# Helices, charges and an open backbone edge: a nanobody against an MqsR toxin

A surface that mixes charged side chains, exposed hydrocarbon and free backbone groups poses an awkward chemical problem. A binder has to cover the nonpolar parts while compensating every polar group that it takes away from water. The site considered here, on a Clostridium MqsR family toxin from a type II toxin-antitoxin system, was of this kind, with lysines and glutamates surrounding leucines on its helices and a loop running alongside.

Target sequence: MIDEILKTLLKKVKELTLKKGVILANRDKNVEFLREYGLTDECVKEAILQLTPRNYRKGPEEDRDGYPGYVYVFKSNYLTEDVIYIKIRYNPPDELVFISFHKDNK

Starting nanobody (VHH) sequence: EVQLVESGGGVVQPGGSLRLSCAASGFTVSKYFMQWYRQAAGIERELIAAILLRGITYYVDSVKGRFTISRDNSENTMYLQMNSLRAEDTGLYYCAREVSLSGRLLFPVDFIWGQGTLVTVSS

Backbone model:
Amino acid sequence: MIDEILKTLLKKVKELTLKKGVILANRDKNVEFLREYGLTDECVKEAILQLTPRNYRKGPEEDRDGYPGYVYVFKSNYLTEDVIYIKIRYNPPDELVFISFHKDNK
Amino acid sequence: EVQLVESGGGVVQPGGSLRLSCAASGFTVSKYFMQWYRQAAGIERELIAAILLRGITYYVDSVKGRFTISRDNSENTMYLQMNSLRAEDTGLYYCAREVSLSGRLLFPVDFIWGQGTLVTVSS
């Protein structure tokens, strides 16, 4: 049940990423991570397309800053040996923002 | 100048196969994200398949298992092999390349499109 919900969410996340690009919140931690590891937008798209329900960690949760939509957390080591913390906010049907894409602090 | 020219469309019976080609000029197909879209009458273009730089592919559920995206770098051409065609696959098929708006992750992407090739699946 939750696995099917996550599969549906991830299909939409991947479709929006391909159609509209990676809309990444302008936070220092995101930018510094990409620069430190020399990661391009294409690398980020690859990691997103490889996400499965097994990468899921948390959500749905309401955005603590009051933005519409729901927040989900995933973790991935597809691109690097370090675990990457990925937080998204999805507001159906077509609003998707990557709030976090950076090294997991634990 | 960058151009994309689709070909290989035609009329085919249900259950049949077609191979679409997207011949590229002005750039190298292996260096850009490339995608196939289709458009049925009265509907917005829909993404159906994509191929990433390292060859990882993505398919929407309605075509998964039936369609195969690929590219041939020696011909500078992307392909869409379409098997087990159904009436609902009828539409105008477009290939697309990302414009690569300076690699800025904070912006929506835009695309360079071909003119499209028509696929009609009917008895």

All structures and binding effects described here were predicted by computation, and none is an experimental finding. Residues are numbered sequentially along each chain, without an antibody numbering scheme. Each mutant was made from, and compared with, the best design up to that point, called the incumbent.

## CDR2 on the helices and CDR3 along the loop

The affinity of the Tyr58→Asn mutant was estimated to be lower than that of the starting design, which remained the incumbent. In the binder's CDR2, Tyr58 had rested against target Lys14 and Leu18. The mutant could not be placed reliably, so its contacts were unknown, but a short polar amide would plausibly cover those side chains less well than an aromatic ring.

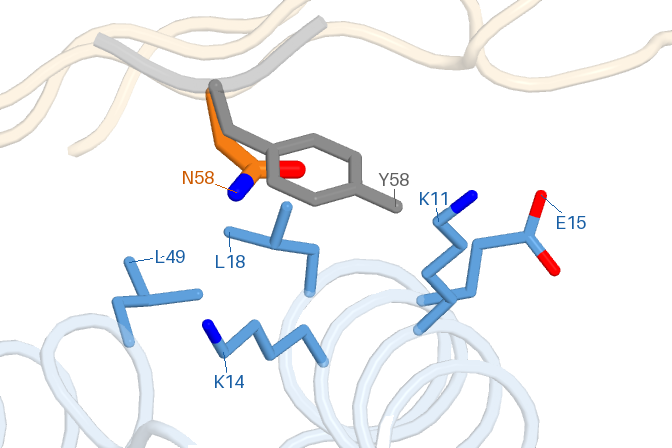
Tyr58→Asn near target Lys14, Glu15 and Leu18, with the old side chain in gray, the new one in orange and target residues in blue. These views use one predicted model apiece and draw its polar contacts as dashes; only those that persist from model to model count as bonds in the text.

Relative to the incumbent, Pro108→Tyr/Val109→Glu in CDR3 made the predicted interaction weaker, and the pair was dropped. Pro108 had only grazed target Lys20 and Ile23, whereas Val109 had lain against Lys20 and Gly21 and shared a main-chain hydrogen bond with Lys20. No dependable arrangement emerged for the mutant, and the loss could not be assigned to either replacement.

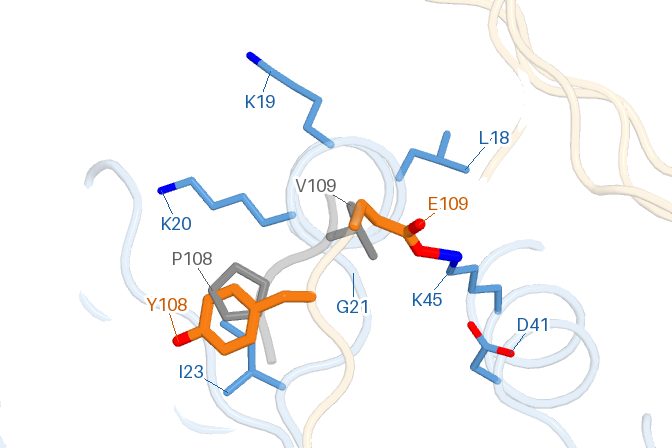
Pro108→Tyr/Val109→Glu, with target residues including Lys20, Gly21 and Ile23.

After Leu53→Phe in CDR2, the binder was expected to show about the same affinity as the incumbent, which was retained. Both side chains leaned on target Glu42. The larger ring found no new partner, suggesting that extra hydrophobic bulk had little to offer beside this acidic residue.

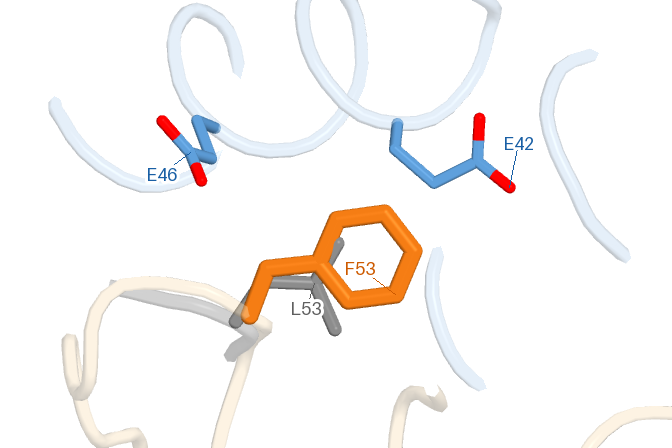
Leu53→Phe beside target Glu42 and Glu46.

The affinity of the Leu53→Pro/Pro108→Leu mutant was estimated to exceed the incumbent's, and both replacements were carried forward. In CDR2, Pro53 gave up the leucine's contact with target Glu42 and had no consistent partner in this model. In CDR3, Leu108 settled against target Ile23, which the proline had only brushed. Better nonpolar contact or a stiffer CDR2 could have helped, but neither replacement was tested alone.

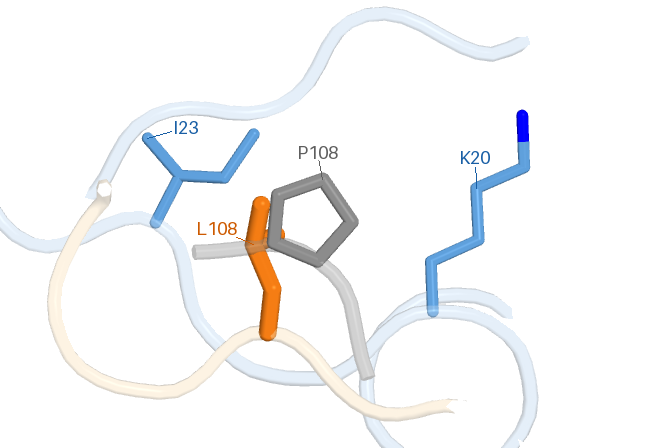
Pro108→Leu beside target Lys20 and Ile23.

Relative to this new incumbent, Phe107→Ile/Val109→Trp made the modelled interaction far weaker and was discarded. Both CDR3 positions had paired their backbones with the target loop, Phe107 with Val22 and Val109 with Lys20. The phenyl ring had also nestled among target Val22, Leu34, Asp41 and Val44. The mutant's placement was uncertain, although shrinking one side chain while enlarging the other may have unseated the segment.

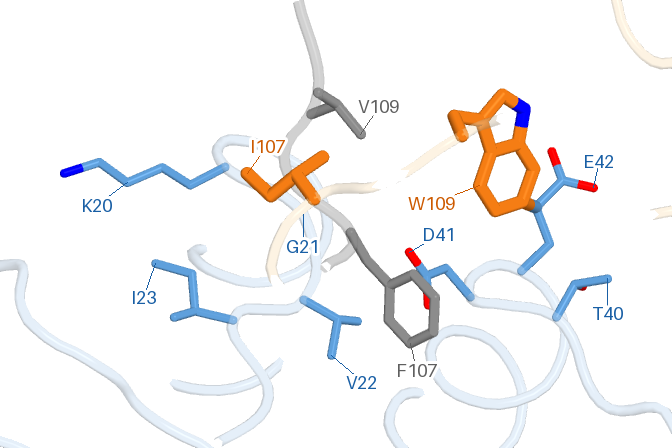
Phe107→Ile/Val109→Trp, with target residues including Lys20, Gly21, Val22 and Asp41.

After Tyr58→His/Leu106→Phe, the binder was predicted to lose affinity, so the incumbent stood. His58 still met target Lys14 and Leu18 but lacked the contact and hydrogen bond that tyrosine made with Glu15 in this incumbent. In CDR3, Phe106 lay against target Ile23, whereas leucine had skimmed Val22. The lost hydrogen bond was a possible cause, though the two effects could not be separated here.

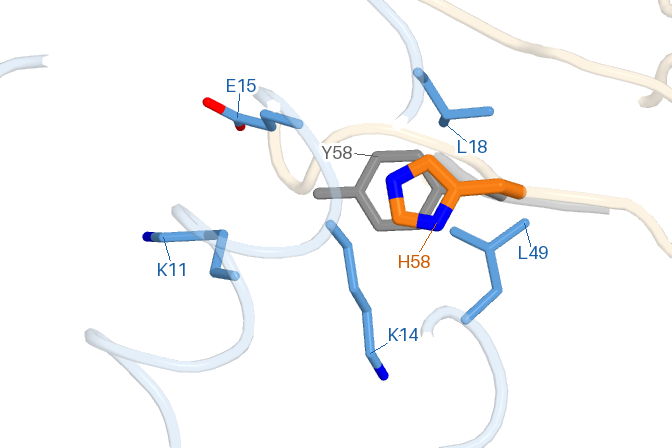
Tyr58→His near target Lys14, Glu15, Leu18 and Leu49.

## The charged helical surface beneath CDR2

The affinity of the Leu52→Thr mutant was estimated to be higher than the incumbent's, and it became the new incumbent. Leu52 had touched target Glu46 and Leu49. Threonine let go of Leu49 but stayed against Glu46 and hydrogen-bonded to it. Nearby, binder Arg54 gained a salt bridge to target Glu42, a hydrogen bond from its backbone to Glu46, and contact with Leu79. A small hydroxyl-bearing residue probably suited the carboxylate better than hydrocarbon did, and may have let CDR2 settle closer.

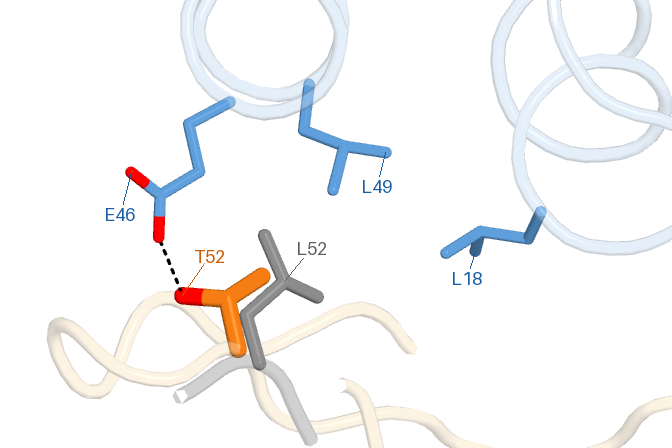
Leu52→Thr with target Leu18, Glu46 and Leu49.

Relative to that incumbent, Tyr58→His alone weakened the predicted interaction and was not kept. Tyrosine and histidine both rested on target Lys14 and Leu18 in these models, so the contacts did not explain the difference. Taken with the asparagine mutant, the result suggested that smaller, more polar side chains served this patch less well.

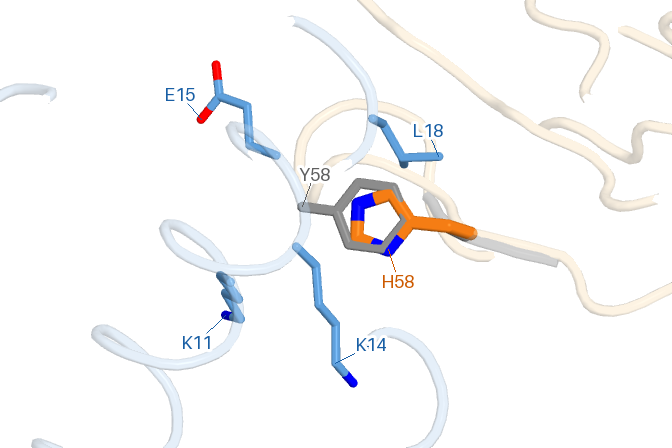
Tyr58→His with target Lys11, Lys14, Glu15 and Leu18.

## The target loop and its surroundings

After Leu105→His in CDR3, the binder showed a computed gain in affinity, and the replacement joined the incumbent. Histidine preserved the main-chain pairing with target Leu24 and the contacts with Leu24 and Asn26. It gave up Val31 but added a side-chain hydrogen bond to the Leu24 backbone. Binder Arg104 now covered target Val31 and formed a salt bridge with Asp28, while binder Ser102 met Asp41. The imidazole apparently satisfied a backbone group in a way that leucine's side chain could not.

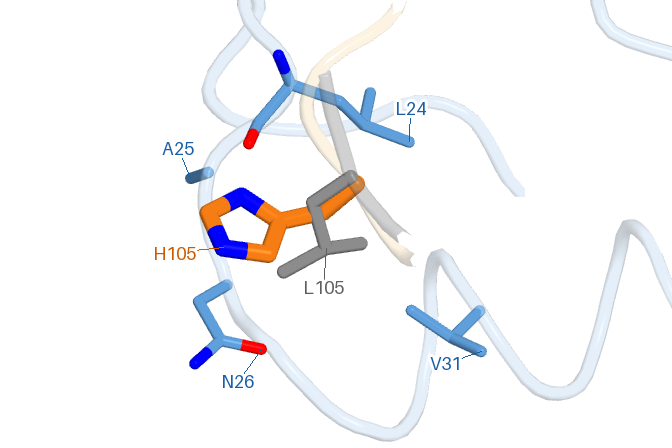
Leu105→His beside target Leu24, Ala25, Asn26 and Val31.

The affinity of the Arg54→Tyr/Leu108→Asp mutant was estimated to be far below the incumbent's, and it was set aside. In CDR2, Arg54 had held target Glu46 through a salt bridge and a backbone hydrogen bond, and had reached Leu79. Leu108 had lightly touched the target loop from Lys20 to Ile23. The mutant gave no trustworthy structure. Losing the charge pair or placing a carboxylate near nonpolar loop residues could each have been costly.

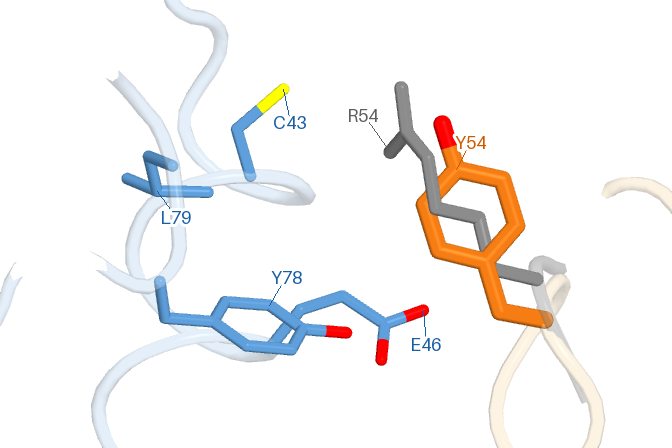
Arg54→Tyr with target Cys43, Glu46, Tyr78 and Leu79.

Relative to the incumbent, Phe107→Ser made the predicted interaction much weaker, so phenylalanine stayed. Serine kept the main-chain hydrogen bond to target Val22 but lost the ring's contacts with Val22, Leu24, Leu34, Asp41 and Val44. Binder Ser100 and Ser102 also lost their hydrogen bonds to target Asp41. This single replacement implied that backbone pairing was not enough, and that the ring both filled a largely hydrophobic pocket and steadied the neighbouring part of CDR3.

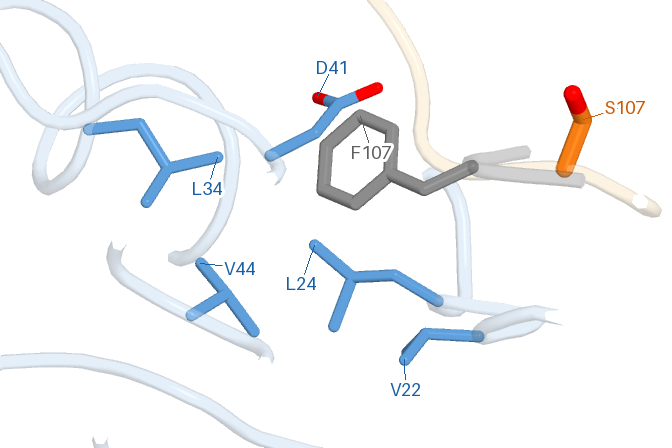
Phe107→Ser among target Val22, Leu24, Leu34, Asp41 and Val44.

After Phe111→Trp in CDR3, the binder was expected to suffer a large loss in affinity, and the incumbent was unchanged. Phenylalanine had lain against target Lys19, whereas tryptophan made only glancing contact with Leu18 and Lys19. Binder Val109 lost its backbone bond to target Lys20, the His105 side chain its bond to Leu24, and Ser102 its contact with Asp41. The bulkier indole seemed to disturb the fit well along CDR3.

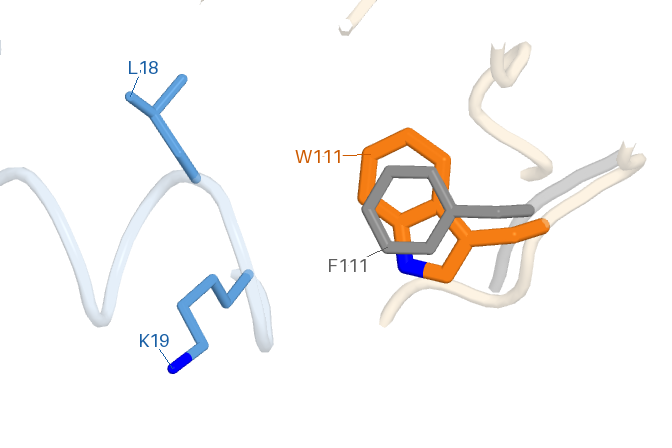
Phe111→Trp beside target Leu18 and Lys19.

## Across the helices to the loop's edge

The affinity of the Ile56→Pro mutant was estimated to be far lower than the incumbent's, and isoleucine was retained. This CDR2 side chain had spanned target Glu46, Gln50 and Tyr78, of which proline reached only Gln50. Binder Phe33 exchanged target Leu18 for Glu46, and binder Tyr58 lost its hold on Glu15. Proline restricts the backbone and lacks an amide hydrogen, so it may have distorted CDR2 as well as covering less surface.

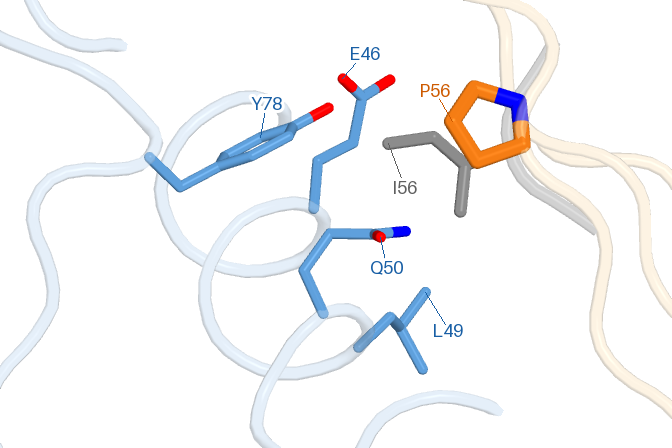
Ile56→Pro with target Glu46, Leu49, Gln50 and Tyr78.

Relative to the incumbent, Tyr58→Phe/Phe111→Leu greatly weakened the modelled interaction and was rejected. Phe58 kept target Lys14 and Leu18 and added Leu49, but lost Glu15, having no hydroxyl to bond with it. Leu111 scarcely reached Leu18 and Lys19. Binder Leu108 gained contact with target Ile23, while framework Leu47 parted from Lys19 and Arg54 lost both Leu79 and its backbone bond to Glu46. Either replacement, or both, could have been responsible.

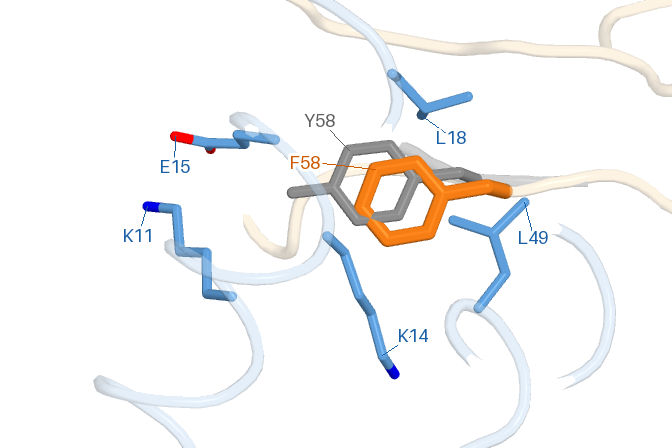
Tyr58→Phe near target Lys14, Glu15, Leu18 and Leu49.

After Gln35→Met in CDR1, the binder showed a steep fall in predicted affinity, leaving the incumbent in place. Glutamine had hydrogen-bonded to the backbone of target Leu18, whereas methionine simply lay against that residue. Binder Arg54 and Ser102 also lost contact with target Leu79 and Asp41, respectively. Methionine is similar in size but has no side-chain donor, so it probably left a sheltered carbonyl without a partner.

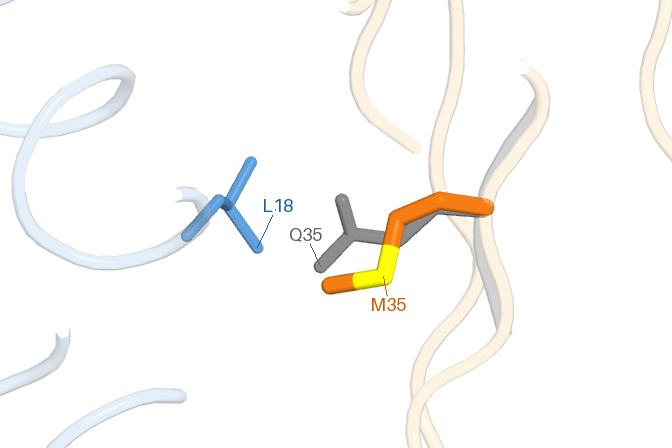
Gln35→Met beside target Leu18.

The affinity of the His105→Val mutant was estimated to be lower than the incumbent's, and histidine stayed. Valine maintained the main-chain pairing with target Leu24 and still touched Leu24 and Asn26, but could not supply the side-chain hydrogen bond. Binder Arg104 lost its polar links to target Asn26 and Asp28, and Ser102 its contact with Asp41. Like leucine before it, valine suggested that nonpolar contact alone made incomplete use of this position.

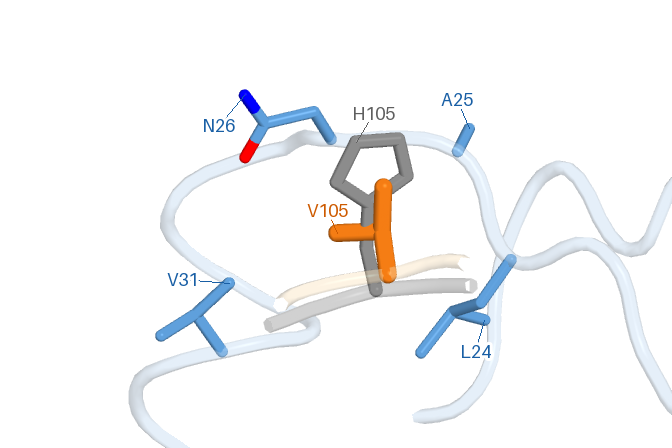
His105→Val beside target Leu24, Ala25, Asn26 and Val31.

## The assembled interface

The best design of the series carried Leu52→Thr/Leu53→Pro/Leu105→His/Pro108→Leu. It was predicted to bind far more strongly than the starting nanobody, and its interface was modelled with confidence.

Final sequence: EVQLVESGGGVVQPGGSLRLSCAASGFTVSKYFMQWYRQAAGIERELIAAITPRGITYYVDSVKGRFTISRDNSENTMYLQMNSLRAEDTGLYYCAREVSLSGRHLFLVDFIWGQGTLVTVSS

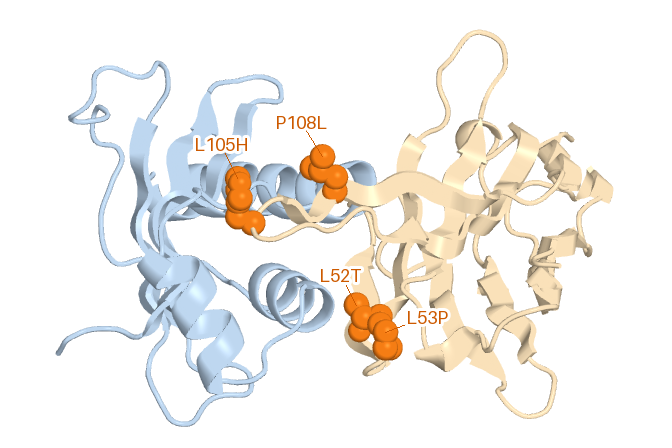
The whole final complex, with the target in pale blue, the binder in pale orange and side chains that differ from the start as orange spheres.

Along the target loop, the predictions favored a CDR3 whose residues 105, 107 and 109 paired with the backbone of target Leu24, Val22 and Lys20. They preferred a phenyl ring at binder position 107 to fill the hydrophobic pocket, a hydrogen-bonding histidine at 105, and phenylalanine at 111 against target Lys19.

On the helices, they favored an amide at binder position 35 for the target's Leu18 backbone, a small hydroxyl-bearing residue at 52 for Glu46, a branched hydrophobic side chain at 56, and tyrosine at 58 over Lys14, Glu15 and Leu18. Binder Pro53, Arg54, Leu108 and Val109 belonged to the best design, but the evidence for each came only from paired replacements, and position 53 accepted leucine and phenylalanine about equally.

The changes to avoid, by these predictions, were nonpolar side chains in place of the hydrogen-bonding ones at 35, 52 and 105, smaller polar residues at 58 or 107, proline at 56, and the extra bulk of tryptophan at 111.